# Mutations in a nanobody directed at a RelE/ParE family toxin

A protein surface that mixes exposed aromatic rings with charged side chains poses a double problem: a binder must cover the nonpolar groups without stripping water from charges that it leaves unpaired. The site considered here is such a surface, formed by helix, strand and loop residues of a type II toxin-antitoxin system RelE/ParE family toxin from Hyphomicrobiales. The binder is a 117-residue nanobody (VHH). All structures and binding outcomes are computed predictions rather than measurements.

Target sequence: MPTRVEWHPGAFADLEELDPTVRQRVTDAVGRLRFLDDPKQRLLPYVETLKGYWKLRVGDYRVVCQLKRDAQGQLIVVINVVHRGEAYRSRSVRTIQRRSED

Starting nanobody sequence: QVQLQESGGGLVQAGGSLRLSCAASGSTFRINYVGWYRQAPGKQRELVAVILRSWIKYADSVKGRFTISRDNAKNTVYLQMDSLRPEDTAVYYCNAEFISFLGTPYWGQGTQVTVSS

The two are predicted to dock like this:
Amino acid sequence: MPTRVEWHPGAFADLEELDPTVRQRVTDAVGRLRFLDDPKQRLLPYVETLKGYWKLRVGDYRVVCQLKRDAQGQLIVVINVVHRGEAYRSRSVRTIQRRSED
Amino acid sequence: QVQLQESGGGLVQAGGSLRLSCAASGSTFRINYVGWYRQAPGKQRELVAVILRSWIKYADSVKGRFTISRDNAKNTVYLQMDSLRPEDTAVYYCNAEFISFLGTPYWGQGTQVTVSS
Repeated sequence: MPTRVEWHPGAFADLEELDPTVRQRVTDAVGRLRFLDDPKQRLLPYVETLKGYWKLRVGDYRVVCQLKRDAQGQLIVVINVVHRGEAYRSRSVRTIQRRSED
Repeated sequence: QVQLQESGGGLVQAGGSLRLSCAASGSTFRINYVGWYRQAPGKQRELVAVILRSWIKYADSVKGRFTISRDNAKNTVYLQMDSLRPEDTAVYYCNAEFISFLGTPYWGQGTQVTVSS
């Protein structure tokens, strides 16, 4: 079975607020993760206050993810889509942490 | 409602060719990806090939023999299968995700491919 990808409703809303061209690039990049042998080929870990989260770089944007494993296998949960450098701001960190608890 | 329909399966001798089609009917929704999977009796379903816009991936076992392609005008994805082998015998399924329904995969009913020696 391929890697599953789920989108937090807030992350889907983040995606819909992007310019159409950027939205397509983000959607394509996330879609590819499902079919990589190892999603860590494209995902990089965050550190410090976002330790435990992963990022996918798409131009000037970052897709913030969690990597989970359950009975059906590997699951990637898309938590947030944010402009580069914004993820570590206090409100972004709080948003990411709260969405991950949903 | 969107439905996926596979076609083109059948019985073929080893070394032969088949072309599978996956058509998305009743919809103009943009496709994020379309993949082909197969499942042989007693085995787990496995990825064969997938296409997103400009990105394509094949399973190692089919590289050089199978070609995935897309016809956006017909909203159809093809799997050209050449140099078929008995171990390619399986039910082949198409799987798609639509841009409007991210995170929700759609599956076809499957088409049988049988390769005789």

Numbering is sequential along each chain and follows no antibody scheme. Target residues are labelled as such, and all others belong to the binder. Each variant is built on and compared with the running best, initially the starting nanobody.

## W55->I

W55 in CDR2 lies against target R32 and F35. W55->I is predicted to render the binder far less potent, and tryptophan is retained. The variant has no reliably modelled binding mode. A broad indole can cover both an arginine and an aromatic ring, which the smaller, branched isoleucine probably cannot.

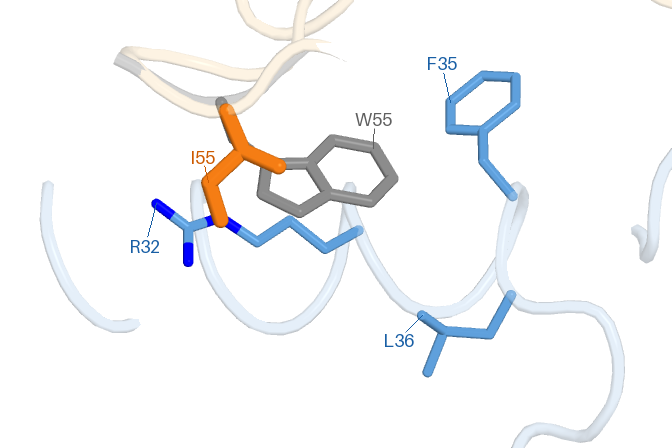
W55->I is shown with the variant laid onto the earlier pose, the old side chain in gray, the new one in orange and target R32, F35 and L36 in blue. The close-ups each come from a single predicted structure, whose polar contacts are dashed; the text goes by what most predictions agree on, which may be fewer bonds.

## R53->G

R53 in CDR2 rests on target Q24 and D28 and forms a salt bridge with the latter. The binder with R53->G is expected to bind about as avidly as the running best, which stays unchanged. Glycine makes no persistent contact, so the salt bridge appears to contribute little net benefit, perhaps because water competes for both charges.

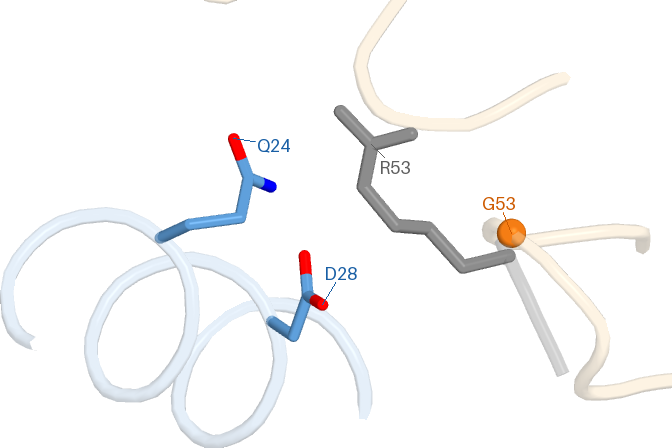
R53->G is shown beside target Q24 and D28.

## F98->L/F101->P

Neither F98 nor F101, both in CDR3, keeps a steady hold on the target. The takeaway for F98->L/F101->P is that predicted binding improves, and both mutations are carried forward.

The pose shifts. P101 forms a main-chain hydrogen bond with the backbone of target W7 and lies against target F12, while L98 remains without a stable contact. I99 gains target F12 and T27, Y37 moves from target P2 to target M1, and Y33 releases target R34. Proline may shape the loop to meet the target strand, although this variant cannot apportion the gain between the two mutations.

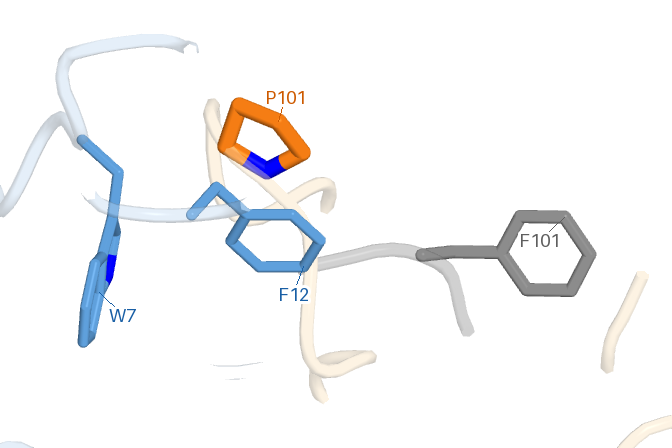
F101->P is shown near target W7 and F12, with the old binder laid onto the new pose.

## E97->D

E97 in CDR3 forms a salt bridge with target R34. Against the target, the E97->D variant is predicted to perform far worse than the running best, and it is set aside.

D97 still pairs with target R34, and Y33 regains that arginine. However, Y37 and W107 lose target M1, and L102 loses target E6. Maintaining the bridge with a side chain one methylene shorter may pull other parts of the interface out of place.

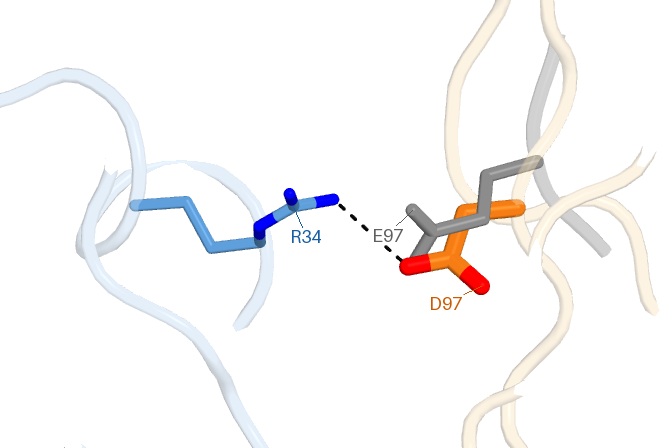
E97->D is shown next to target R34.

## L52->H

L52 in CDR2 sits on the target helix at D28 and G31. According to the prediction, L52->H probably impairs binding severely, so leucine stays. No dependable pose emerges. Target G31, lacking a side chain, leaves a shallow patch that plausibly suits an aliphatic group better than a polar, planar imidazole.

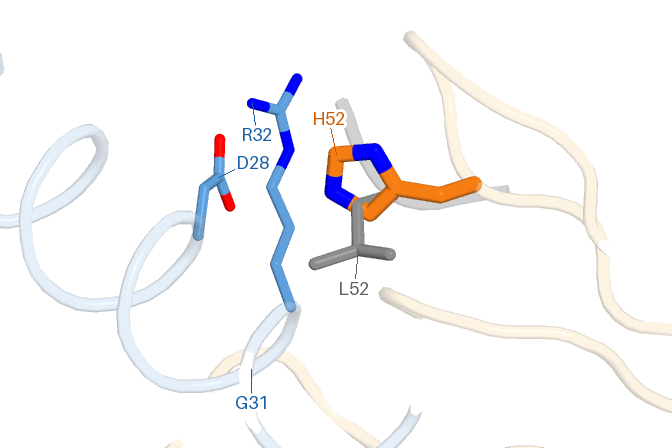
L52->H is shown with target D28, G31 and R32.

## E97->N

This mutation replaces the acidic partner of target R34 with a shorter, neutral amide. E97->N renders the binder far less potent in the prediction and is not kept. The complex cannot be modelled with confidence. Asparagine gives up both the charge and the reach of glutamate, and either loss could contribute.

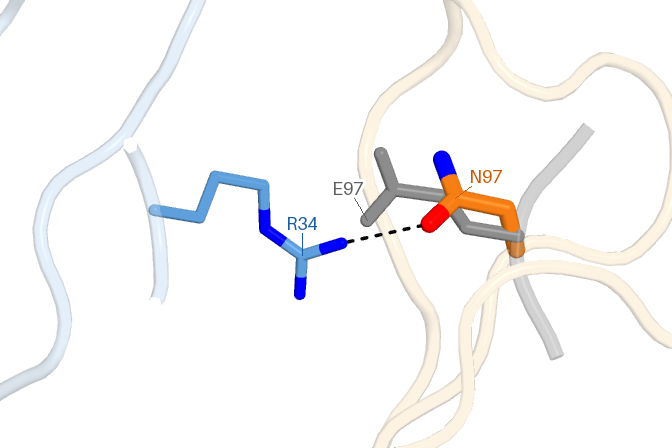
E97->N is shown alongside target R34.

## R53->N/E97->W

R53 contacts target Q24 and pairs with target D28, while E97 pairs with target R34. The binder with R53->N/E97->W is expected to bind far less avidly than the running best, and the pair is dropped. Its placement on the target is uncertain. The earlier variants cast suspicion on the bulky, uncharged W97, but this result alone does not separate the mutations.

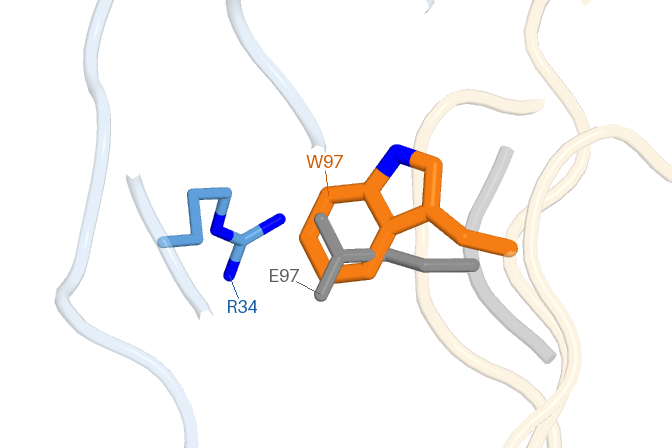
E97->W is shown near target R34, with the variant laid onto the earlier pose.

## R53->N

Here the arginine that meets target Q24 and D28 is replaced on its own. For R53->N, predicted binding holds steady, and the running best keeps R53. N53 forms a hydrogen bond to target D28 in place of the salt bridge. This tolerance points to E97->W as the likely cause of the preceding loss.

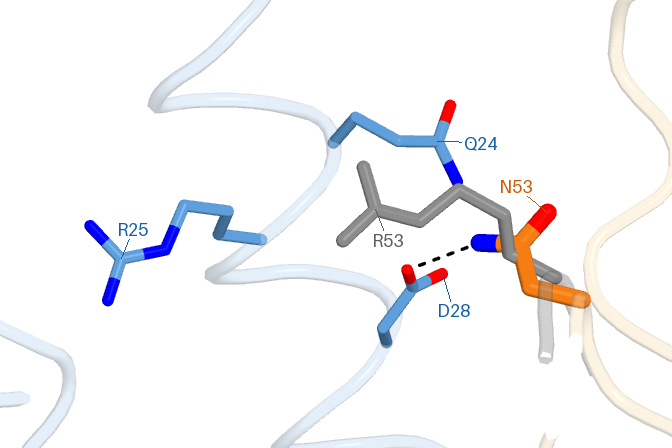
R53->N is shown with target Q24, R25 and D28.

## P101->R

P101 hydrogen-bonds to target W7 through the main chain and touches target F12. The P101->R variant is computed to perform worse than the running best, so proline remains.

The pose shifts, and R101 finds no lasting partner. The salt bridge from E97 to target R34 is lost, as are the contacts of I99 with target F12 and Y37 with target M1. Y33 instead engages target R34, and L102 reaches target W7. A long, charged side chain seems poorly suited to this aromatic patch.

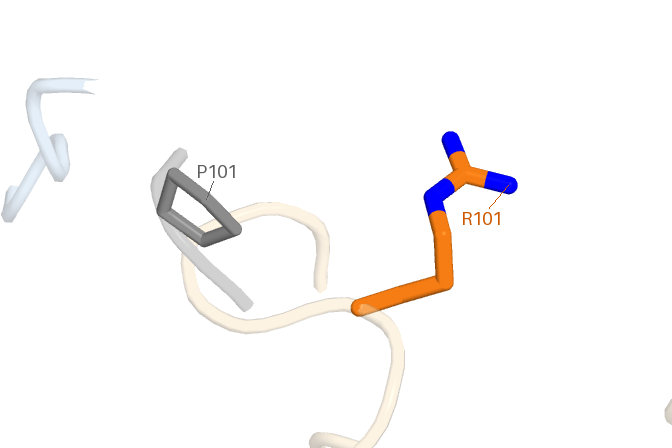
P101->R is shown with the old binder laid onto the new pose and no target residue near enough to be drawn.

## E97->T

This mutation puts a small, beta-branched alcohol in place of the glutamate that pairs with target R34. E97->T is predicted to impair binding greatly and is discarded. The variant settles into no credible pose. Together with the other replacements here, it suggests that target R34 calls for a carboxylate held at the length of glutamate.

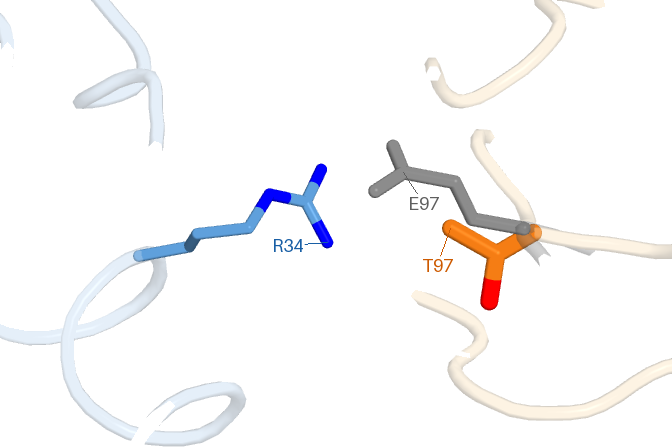
E97->T is shown beside target R34.

## L102->K

L102 in CDR3 lies against E6 of the target strand. L102->K is predicted to render the binder more potent, and it joins the running best. K102 touches the same residue, so the contacts do not explain the gain. A positive charge near a glutamate may be more favorable than a hydrocarbon, although no salt bridge is modelled.

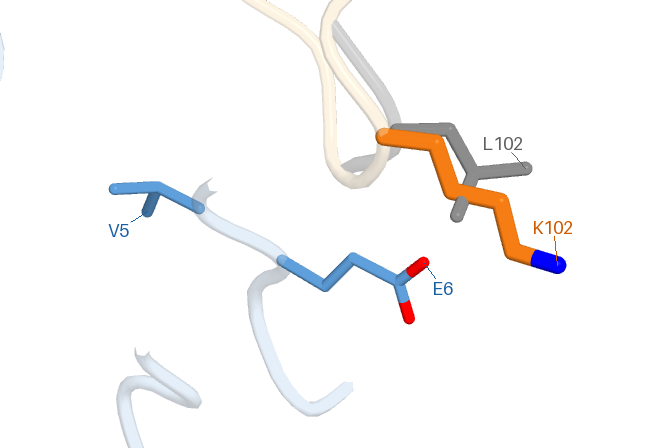
L102->K is shown with target V5 and E6.

## P101->L

P101, now followed by K102, retains its backbone bond to target W7 and its contact with target F12. The binder with P101->L is expected to bind about as avidly as the running best, and proline is kept.

L101 preserves both interactions and also leans on target W7, while N32 gains a hydrogen bond to the backbone of target T27. The proline ring thus appears dispensable, with the added packing perhaps offsetting lost rigidity.

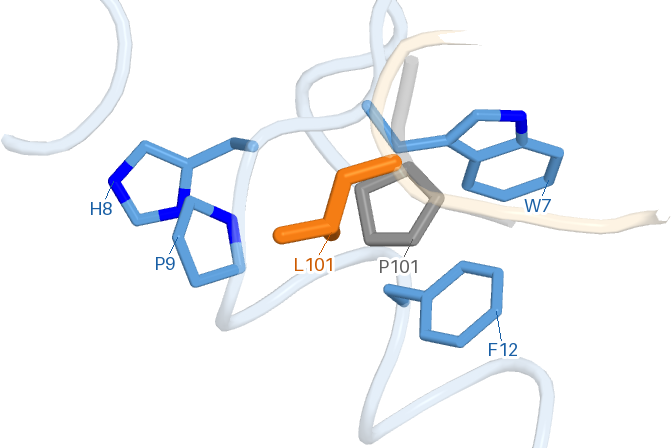
P101->L is shown among target W7, H8, P9 and F12.

## N32->Q

N32 in CDR1 only grazes target T27 and G31. The takeaway for N32->Q is that computed binding improves, and the variant becomes the running best.

Q32 hydrogen-bonds to the backbone of target T27, lies over target G31 and hydrogen-bonds to target R34. Y33 also gains target P2, and L52 gains target F35. The extra methylene apparently brings the same amide group within reach of partners on the helix.

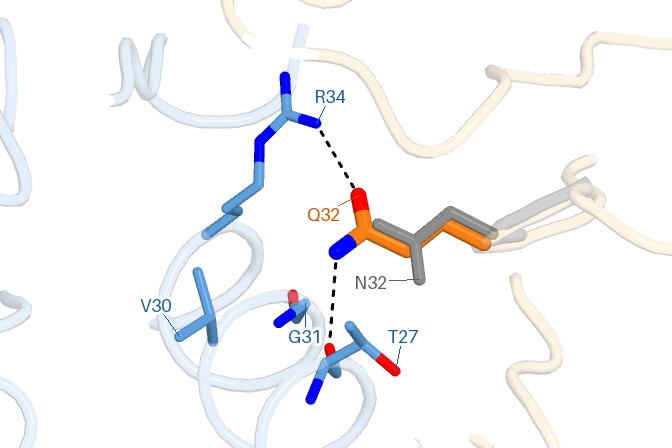
N32->Q is shown with target T27, V30, G31 and R34.

## Y33->V

Y33 in CDR1 contacts target P2 and F35. Against the target, the Y33->V variant is predicted to perform worse than the running best, and tyrosine stays.

V33 keeps target F35 but loses target P2, which Y37 picks up. Q32 loses target G31 and R34, and L52 loses target R32. The large ring may therefore support the placement of its neighbors as well as covering target surface itself.

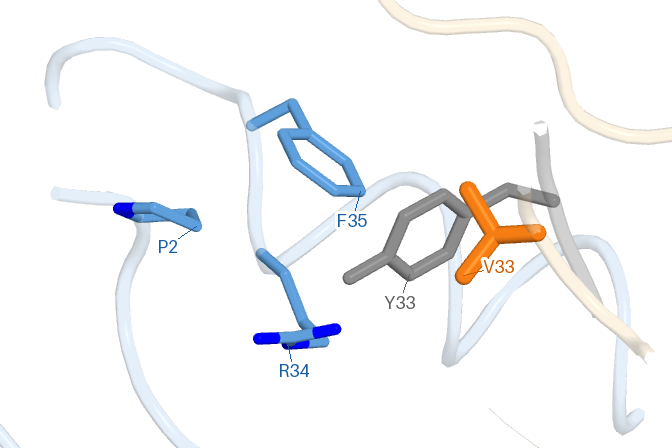
Y33->V is shown near target P2, R34 and F35.

## P101->A

This mutation reduces the proline that meets target W7 and F12 to a residue with only a methyl side chain. In the prediction, P101->A probably impairs binding, and it is not adopted.

A101 keeps the backbone bond to target W7 and still touches target F12, so the contacts leave the loss unexplained. Alanine has neither the rigidity of proline nor the nonpolar bulk of leucine, and the position may need one or the other.

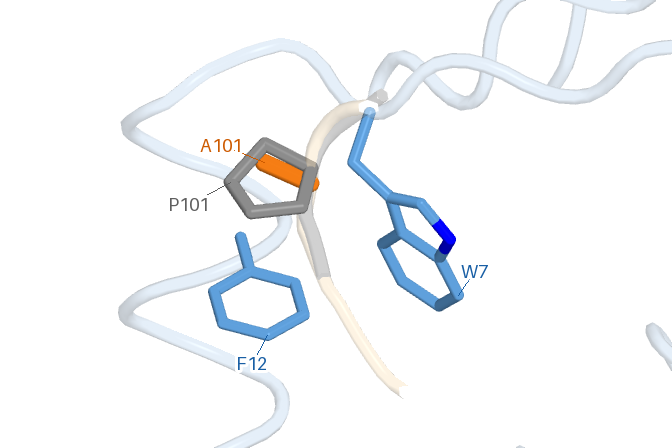
P101->A is shown beside target W7 and F12.

## Q32->K/Y33->F

Q32 covers target G31 and hydrogen-bonds to target T27 and R34, while Y33 rests on target P2 and F35. Q32->K/Y33->F is predicted to render the binder far less potent, and neither mutation is kept.

K32 merely brushes target T27, and F33 lies against target R34 and F35. Y37 gains target P2, but L52 loses target R32 and F35, and I99 loses target T27. Lysine cannot accept a hydrogen bond through its charged side chain and may be repelled by target R34. The missing tyrosine hydroxyl could also matter, since neither mutation is tested alone.

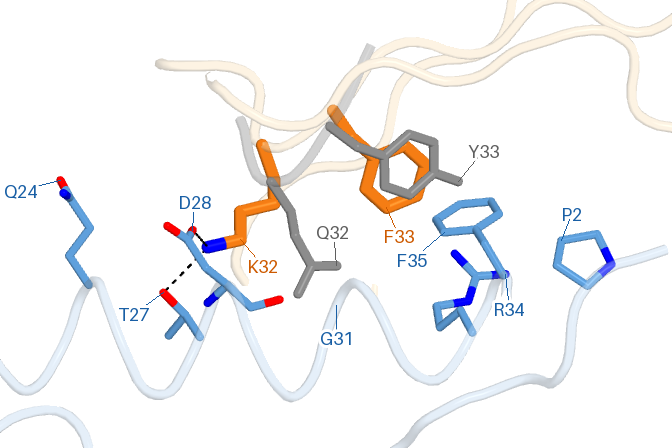
Q32->K/Y33->F is shown with target residues including P2, T27, G31, R34 and F35.

## L52->I

In the running best, L52 contacts target D28, G31, R32 and F35. The binder with L52->I is expected to bind more avidly than the running best and replaces it. I52 touches the same residues, so no new partner accounts for the gain. Beta branching may fit the helix more closely or restrict side-chain motion while preserving the nonpolar character that histidine lacks.

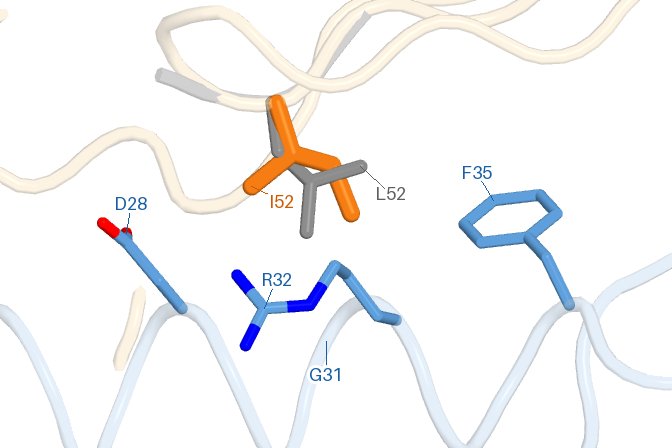
L52->I is shown against target D28, G31, R32 and F35.

## P101->L with Q32 and I52 present

P101 still bonds to the backbone of target W7 and touches target F12. In this background, the P101->L variant is predicted to perform on par with the running best, which retains proline. L101 again keeps both interactions and adds packing against target W7. The two residues appear to be comparable solutions for this patch.

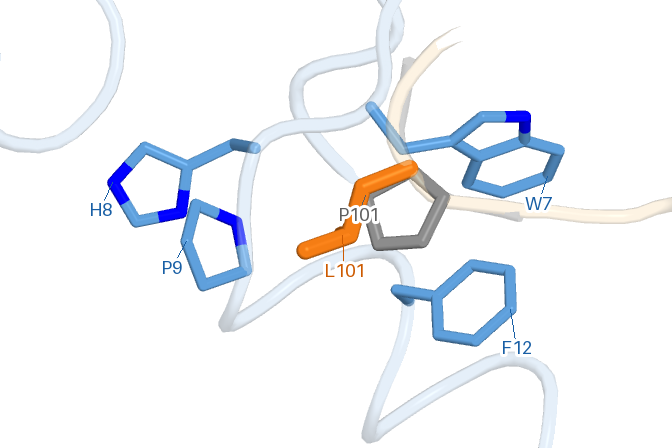
P101->L is shown next to target W7, H8, P9 and F12.

## The resulting design

The best design overall carries N32->Q/L52->I/F98->L/F101->P/L102->K. It is predicted to bind far better than the starting nanobody, and its interface is modelled with confidence.

Final nanobody sequence: QVQLQESGGGLVQAGGSLRLSCAASGSTFRIQYVGWYRQAPGKQRELVAVIIRSWIKYADSVKGRFTISRDNAKNTVYLQMDSLRPEDTAVYYCNAELISPKGTPYWGQGTQVTVSS

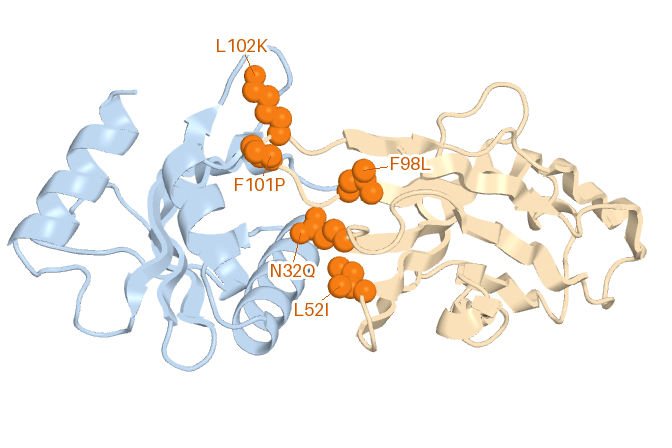
The final complex is shown with the target in pale blue, the binder in pale orange and the side chains that differ from the start as orange spheres.

## What the target asks of a binder

The predictions favor nonpolar cover for the target helix around G31, R32 and F35, with isoleucine at binder position 52, tryptophan at 55 and tyrosine at 33. L47 and V50 also surround target F35, and R30 and K57 form salt bridges with target E16 and D37 respectively, but these positions are untested.

At target R34, they favor polar partners of sufficient length, namely glutamate at binder position 97 and glutamine at 32. Along the target strand, they favor proline or leucine at binder position 101, with its backbone bonded to target W7 and its side chain on target F12, followed by lysine near target E6. Position 53 tolerates glycine or asparagine, so a modelled salt bridge need not be an important one.

The predictions argue against shortening or neutralizing E97, exchanging the rings at 33 and 55 for smaller branched groups, placing histidine at 52, placing arginine or alanine at 101, and combining K32 with F33.